Designing a Minibinder Against a Head-Tail Adaptor Protein

The target is the head-tail adaptor protein from Donghicola mangrovi.

Target sequence: MSPRLTHEVTLEARSQVPDGAGGFQSGWTALGQLWAEMRAGSGRSASGPAGEVSLSRFQFVVRAAPVGDVQRPVAGQRFTMDGRVWDIEAVTELGTDGRYLTCHATEEVGP

Starting minibinder: SREEVKEYIKEEYDSPHDAIVFLHMKLRKAKAAGKGSPEIDAILAAARAAIKNPPEDEDELLDLIMKQMEVLEKANQ

The two are predicted to dock like this:
Amino acid sequence: MSPRLTHEVTLEARSQVPDGAGGFQSGWTALGQLWAEMRAGSGRSASGPAGEVSLSRFQFVVRAAPVGDVQRPVAGQRFTMDGRVWDIEAVTELGTDGRYLTCHATEEVGP
Amino acid sequence: SREEVKEYIKEEYDSPHDAIVFLHMKLRKAKAAGKGSPEIDAILAAARAAIKNPPEDEDELLDLIMKQMEVLEKANQ
Repeated sequence: MSPRLTHEVTLEARSQVPDGAGGFQSGWTALGQLWAEMRAGSGRSASGPAGEVSLSRFQFVVRAAPVGDVQRPVAGQRFTMDGRVWDIEAVTELGTDGRYLTCHATEEVGP
Repeated sequence: SREEVKEYIKEEYDSPHDAIVFLHMKLRKAKAAGKGSPEIDAILAAARAAIKNPPEDEDELLDLIMKQMEVLEKANQ
């Protein structure tokens, strides 16, 4: 199995940043750019804070950075590319050789 | 030699494309570590283009890999 890593995505982690008024707000910190193969999956509807939304499931195959490397994706992080955002829900090894990771992610799309 | 690089790729990587991606990431890391140069900038741009739109010509892929390896070796001297 030989993935074709042709999409450049930015890996981001959730962060707390000062809001300038003595408090904090949620934000995202870029950890780096990765090359990925994007594999579209099934879509589904889900309930969100503002009602029903559509979710598109994607798999992102990336080269496996070592465990502990800042650019090794984990659940709770996200990918961004060209203004699109995918929340990473799970990360699994692709195959048995440890060379690639599959990142299971969802994109929320508007009605 | 070209044949030596072909054999090395078969042993160490899934494919020539995989090798280009890995070496691109190593070169980006070297630049971030302060080992940048116009030569590194040029090979990063060439590799990025080849990763996004992989050429079908294996000789073109091998030439790029050989250049990436050469530039990376110089950066680590």

No binding measurements enter this document: the structures and the outcomes alike are computed.

Assess whether p.Asp18Gln damages binding to the target. The starting design is the first reference. Its Asp18, on the binder's second helix, forms salt bridges with target Arg63 and Arg99 and a hydrogen bond with target Tyr100.

Prediction: It does; binding is expected to suffer, and the reference stays. Gln18 keeps a hydrogen bond to Tyr100 and adds one to the backbone of target Pro3, but both salt bridges disappear. Binder Phe22 also loses its contact with Arg63. The likely reason is charge: glutamine is polar but neutral, so it cannot pair ionically with the two arginines.

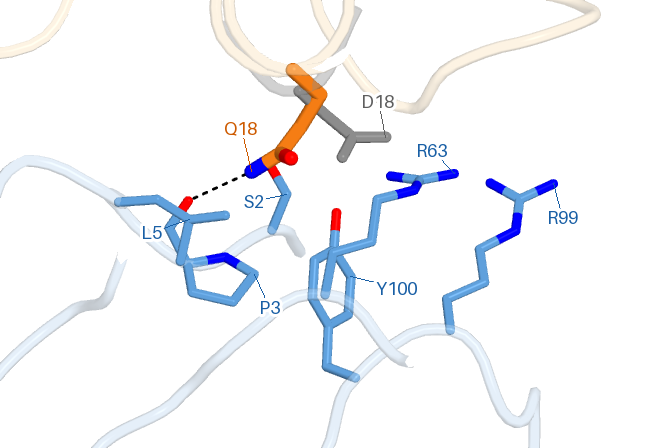
Close-up of p.Asp18Gln, with the old side chain in gray, the new one in orange and target residues, including Arg63, Arg99 and Tyr100, in blue. The close-ups each come from a single predicted structure, whose polar contacts are dashed; the text follows the consensus of the predictions, so the two can differ.

Any binding benefit from p.Pro54Asp? Pro54 sits in a binder loop, where it lies against target Arg4 and Thr6.

Prediction: Yes, a predicted benefit, and this candidate becomes the reference. Asp54 forms a salt bridge with Arg4 and still touches Thr6. Elsewhere, binder Asp14 gains contact with target Ser2, including a hydrogen bond from its own backbone. A negative charge beside an arginine probably suits this spot better than an uncharged proline.

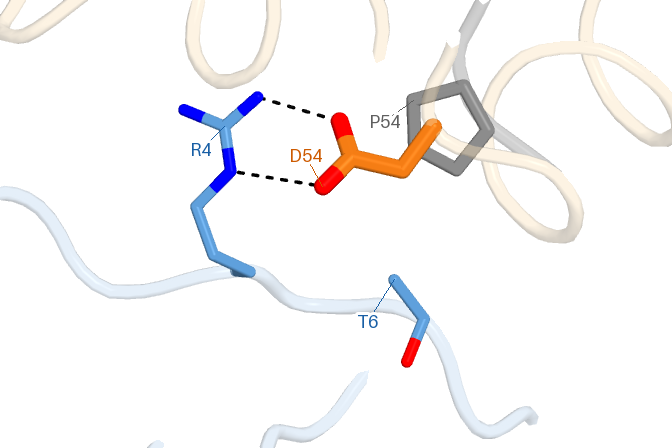
Close-up of p.Pro54Asp beside target Arg4 and Thr6.

Suppose someone swapped in p.Val21Trp. Would that be an upgrade for binding? Val21, on the second helix, nestles against target Leu5 and Trp35.

Prediction: No, a steep downgrade is expected, and the reference is unchanged. The model finds no dependable placement for this candidate, so there are no new contacts to interpret. Tryptophan is apolar enough for such neighbors but far larger than valine, so lack of room is a reasonable guess.

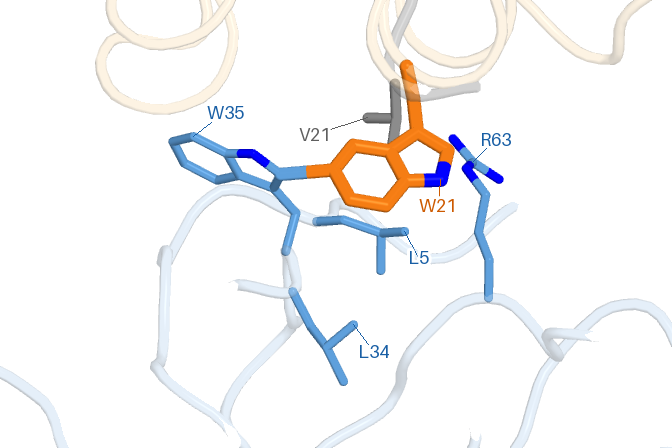
Close-up of p.Val21Trp with target Leu5, Leu34, Trp35 and Arg63.

Summarise the binding consequence of the p.Met25Leu variant for the target. Met25 is on the second helix and makes only light contact with target Gln33, Leu34, Trp35 and Gln71.

Prediction: Reduced binding is expected, and the reference holds. Leu25 grazes Trp35 alone. Both side chains are apolar, so the difference may lie in shape: leucine is shorter than the flexible methionine and seems to reach fewer neighbors.

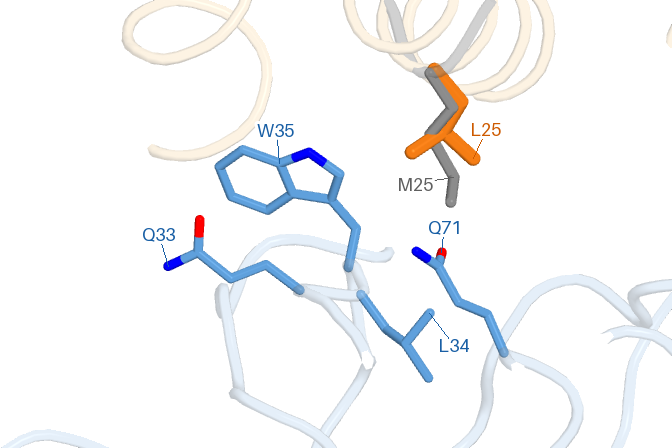
Close-up of p.Met25Leu with target Gln33, Leu34, Trp35 and Gln71.

Assess whether p.His24Phe damages binding to the target. His24, also on the second helix, sits against target Trp35.

Prediction: It doesn't; binding is predicted to improve, and this candidate becomes the reference. Phe24 keeps the contact with Trp35, while binder Asp14 gives up some of its packing against Ser2. Phenylalanine is aromatic like histidine but less polar, which probably makes it a better partner for a tryptophan.

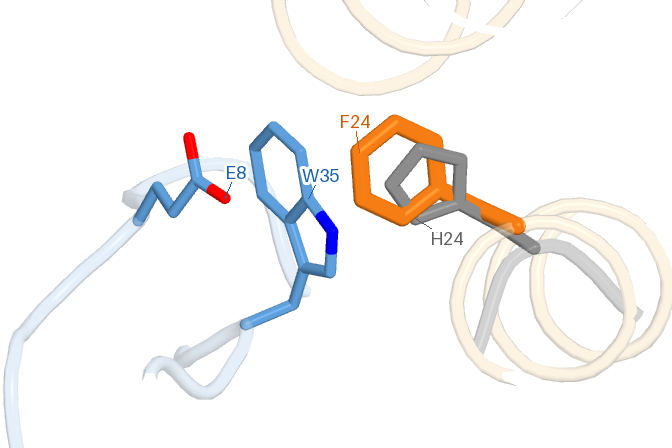
Close-up of p.His24Phe with target Glu8 and Trp35.

Any binding benefit from p.Ile51Lys? Ile51, on the binder's third helix, presses against target Trp35.

Prediction: None. It's a severe liability in the model, and the reference remains. No trustworthy pose emerges, so the fate of the Trp35 contact is unknown. The mutation puts a charged side chain where an apolar one met an aromatic ring, a plausible cause of the loss.

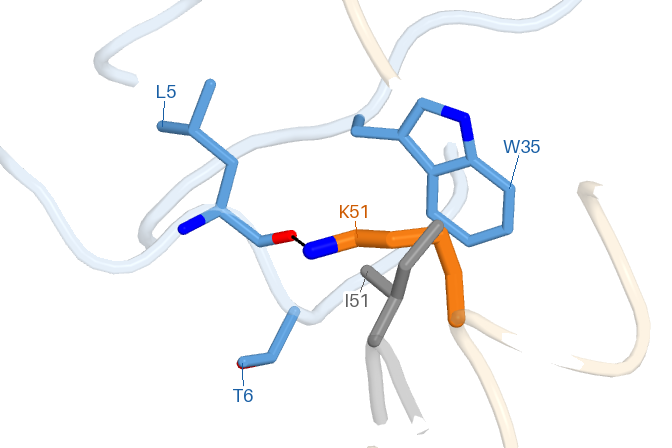
Close-up of p.Ile51Lys with target Leu5, Thr6 and Trp35.

Suppose someone swapped in p.Asp14Glu. Would that be an upgrade for binding? Asp14, in the loop before the second helix, hydrogen-bonds to target Ser2 through both its backbone and its side chain. Its side chain also hydrogen-bonds to target Tyr100, and the residue lies against Arg99 and Tyr100.

Prediction: No, a downgrade is expected, and the reference stays in place. Glu14 gains a salt bridge with Arg99 but loses the hydrogen bonds to Ser2 and Tyr100, though binder Asp18 picks up one to Tyr100. It also sits near target Asp97, which carries the same charge. The negative charge is kept, so the extra length of glutamate is the likelier problem.

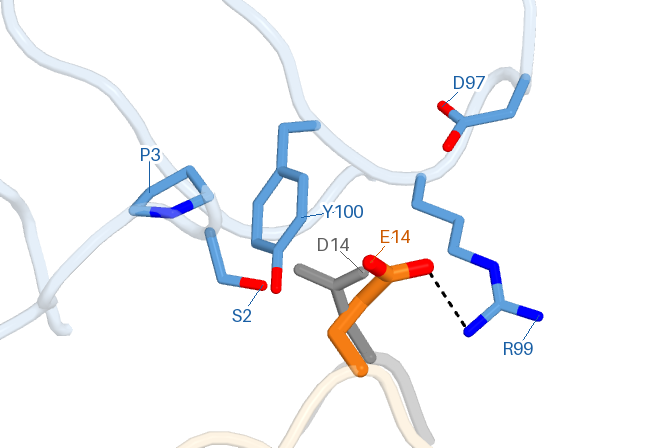
Close-up of p.Asp14Glu with target Ser2, Pro3, Asp97, Arg99 and Tyr100.

Summarise the binding consequence of the p.Ser15Asn variant for the target. Ser15 is the next residue in that loop and has slight contact with target Ser2 and Arg4.

Prediction: Strongly reduced binding is expected, and the reference is kept. Asn15 touches the same two residues just as lightly. Next to it, Asp14 trades its backbone hydrogen bond with Ser2 for a salt bridge with Arg99, and binder Glu12 gains a backbone hydrogen bond to Arg99. These contacts do not explain so large a drop.

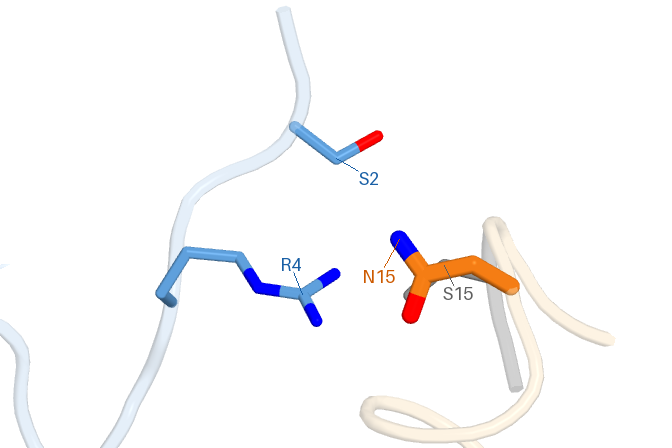
Close-up of p.Ser15Asn with target Ser2 and Arg4.

Assess whether p.Asp18Ala damages binding to the target. In the current reference, Asp18 forms salt bridges with target Arg63 and Arg99.

Prediction: It does; binding is expected to suffer badly, and the reference stands. Ala18 has only faint contact with Arg63 and Tyr100. Binder Asp14 gains a salt bridge with Arg99 but loses its backbone hydrogen bond to Ser2, and Phe22 no longer meets Arg63. As with glutamine here, the missing negative charge is the probable reason.

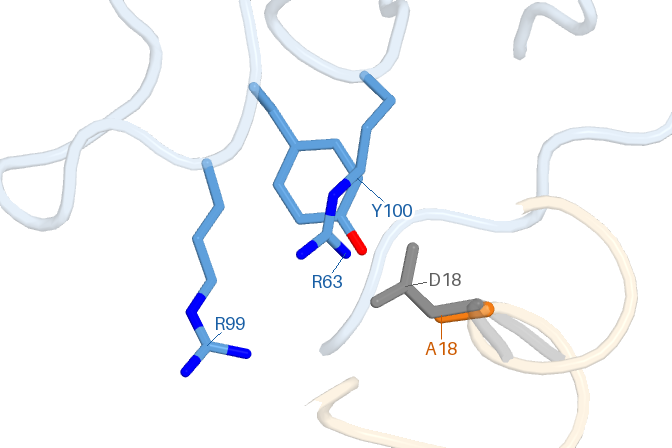
Close-up of p.Asp18Ala with target Arg63, Arg99 and Tyr100.

Any binding benefit from p.Ile51Phe? Ile51 still rests on target Trp35, and this mutation keeps the position apolar.

Prediction: None. It's a serious liability in the model, and the reference carries on. The candidate has no reliable pose, so its contacts cannot be read. Since phenylalanine is apolar too, its greater bulk is the more likely fault.

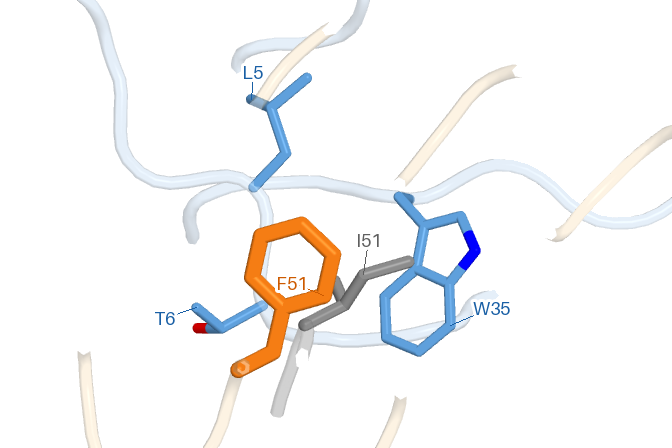
Close-up of p.Ile51Phe with target Leu5, Thr6 and Trp35.

Suppose someone swapped in p.Arg48Tyr. Would that be an upgrade for binding? Arg48, on the third helix, forms a salt bridge with target Glu8 and lies along target Trp35.

Prediction: No, a large downgrade is expected, and the reference is retained. Tyr48 still meets Trp35, but the salt bridge with Glu8 is gone. Aromatic contact alone apparently does not make up for the lost positive charge.

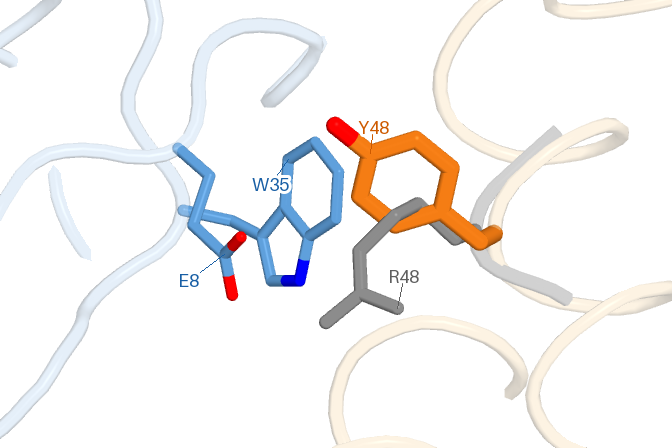
Close-up of p.Arg48Tyr with target Glu8 and Trp35.

Summarise the binding consequence of the p.Asp18Trp variant for the target. The residue replaced is again the aspartate that pairs with target Arg63 and Arg99.

Prediction: Sharply reduced binding is expected, and the reference persists. The model settles on no convincing pose. Tryptophan is both uncharged and much larger, so it cannot replace the salt bridges and may not fit.

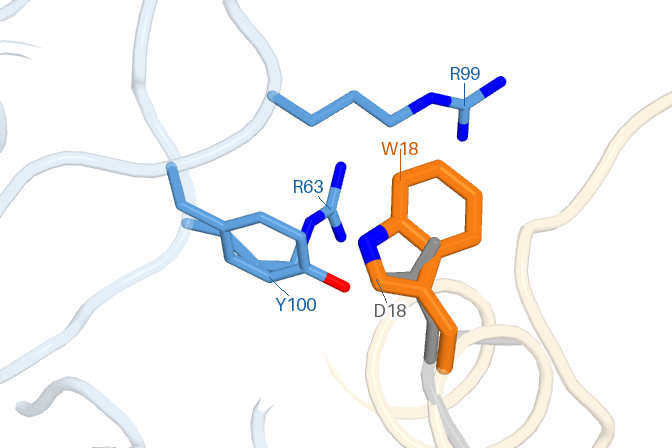
Close-up of p.Asp18Trp with target Arg63, Arg99 and Tyr100.

Assess whether p.Asp14Asn damages binding to the target. Asp14 holds target Ser2 by backbone and side-chain hydrogen bonds, and also engages Arg99 and Tyr100. Asparagine is nearly the same size but neutral.

Prediction: It does; binding is expected to suffer greatly, and the reference is unaltered. Asn14 hydrogen-bonds to Arg99 and Tyr100, but its bonds to Ser2 are absent, as they were with glutamate. Losing the negative charge beside Arg99 probably adds to the harm.

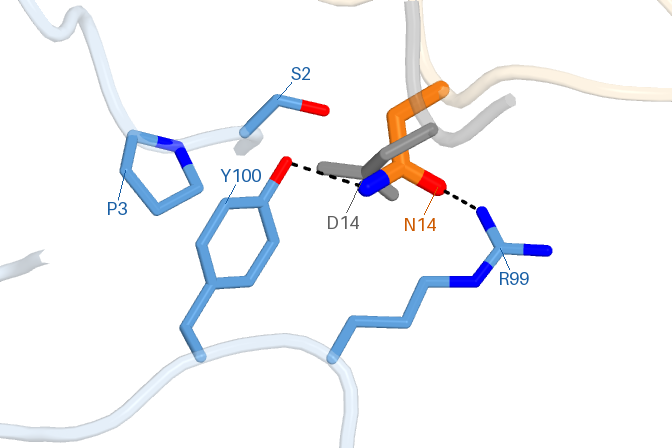
Close-up of p.Asp14Asn with target Ser2, Pro3, Arg99 and Tyr100.

Any binding benefit from p.Phe22Asp? Phe22, on the second helix, leans against target Arg63.

Prediction: Yes, a predicted benefit, and this candidate becomes the reference. Asp22 stays in contact with Arg63 and adds a salt bridge to it. Binder Val21 now touches Arg63 as well, and Glu12 gains a backbone hydrogen bond to Arg99. An acidic side chain likely suits an arginine better than a ring that offers no charge.

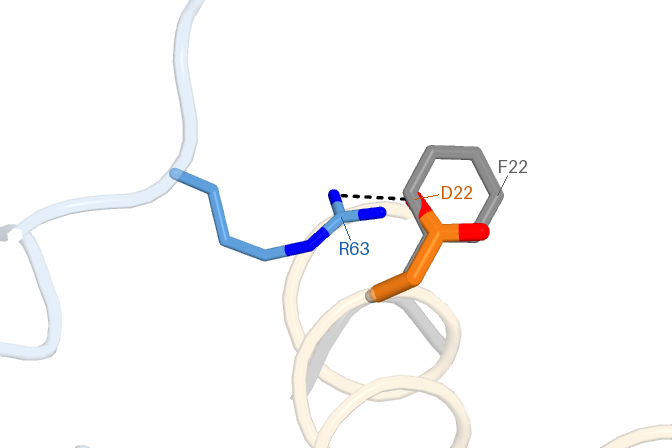
Close-up of p.Phe22Asp beside target Arg63.

Suppose someone swapped in p.Arg48His. Would that be an upgrade for binding? Arg48 still bridges to target Glu8 and lies along Trp35.

Prediction: No, a large downgrade is expected, and the reference remains as it was. His48 keeps Trp35 but makes no salt bridge with Glu8, the same pattern as tyrosine. Histidine is shorter than arginine and often neutral, which may be why. Binder Asp14 and Arg28 also lose hydrogen bonds, to Ser2 and to the backbone of Gln33 respectively.

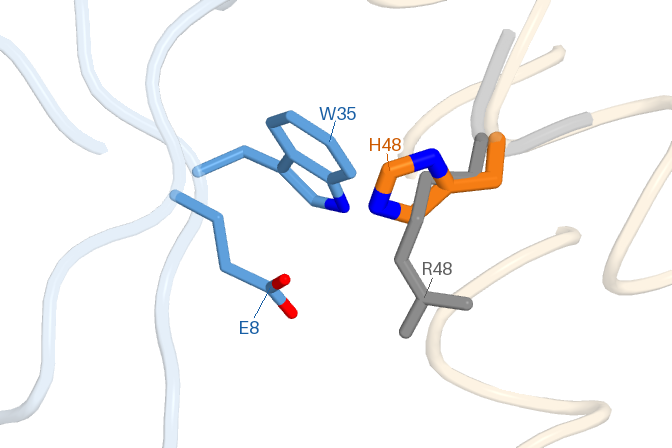
Close-up of p.Arg48His with target Glu8 and Trp35.

Summarise the binding consequence of the p.Val21Asp variant for the target. Val21 now touches target Leu5, Trp35 and Arg63, so its surroundings are mostly apolar with one positive charge.

Prediction: Severely reduced binding is expected, and the reference is not replaced. No credible pose results. An arginine is close by, but a charged side chain is probably a poor match for Leu5 and Trp35.

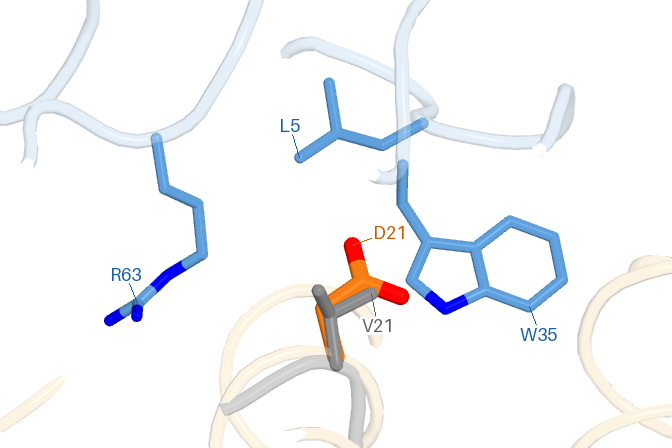
Close-up of p.Val21Asp, laid onto the earlier design's pose, with target Leu5, Trp35 and Arg63.

Assess whether p.Ile51Tyr damages binding to the target. Ile51 keeps its place against target Trp35, and tyrosine would bring a larger ring with a hydroxyl group.

Prediction: It does; binding is expected to suffer heavily, and the reference is final. Once more the model gives no pose worth trusting. Bulk is again the likely obstacle, as with phenylalanine.

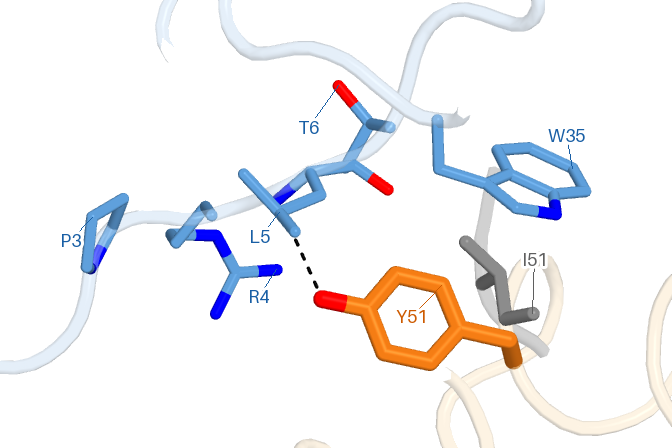
Close-up of p.Ile51Tyr with target Pro3, Arg4, Leu5, Thr6 and Trp35.

The best design overall is therefore the one carrying p.Pro54Asp, p.His24Phe and p.Phe22Asp, and it is predicted to be far better than the start.

Final design: SREEVKEYIKEEYDSPHDAIVDLFMKLRKAKAAGKGSPEIDAILAAARAAIKNDPEDEDELLDLIMKQMEVLEKANQ

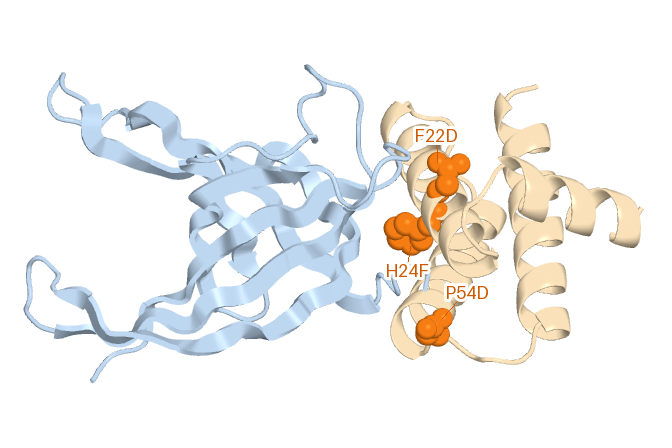
The whole final complex, with the target in pale blue, the binder in pale orange and the side chains that differ from the start as orange spheres.

What does this target want from a binder? The predictions favor acidic side chains facing its arginines: Asp18 and Asp22 at Arg63, and Asp54 at Arg4. Asp14, near Arg99 and Tyr100, appears to need both its charge and its short length, since neither glutamate nor asparagine keeps the hydrogen bonds to Ser2. On the third helix, a long, positive arginine at position 48 is favored to pair with Glu8 while covering Trp35.

Around Trp35 the predictions favor apolar side chains of the right size: valine at 21, phenylalanine at 24, methionine at 25 and isoleucine at 51. They advise against a charge at 21 or 51, and against large aromatic rings there, although the failed models leave the exact cause open. Position 24 shows that a ring can still do well where it fits. Ser15 is best left alone, for reasons the contacts do not reveal. His17, Arg28 and Lys52 also touch the target in the final model, but no mutation tests them.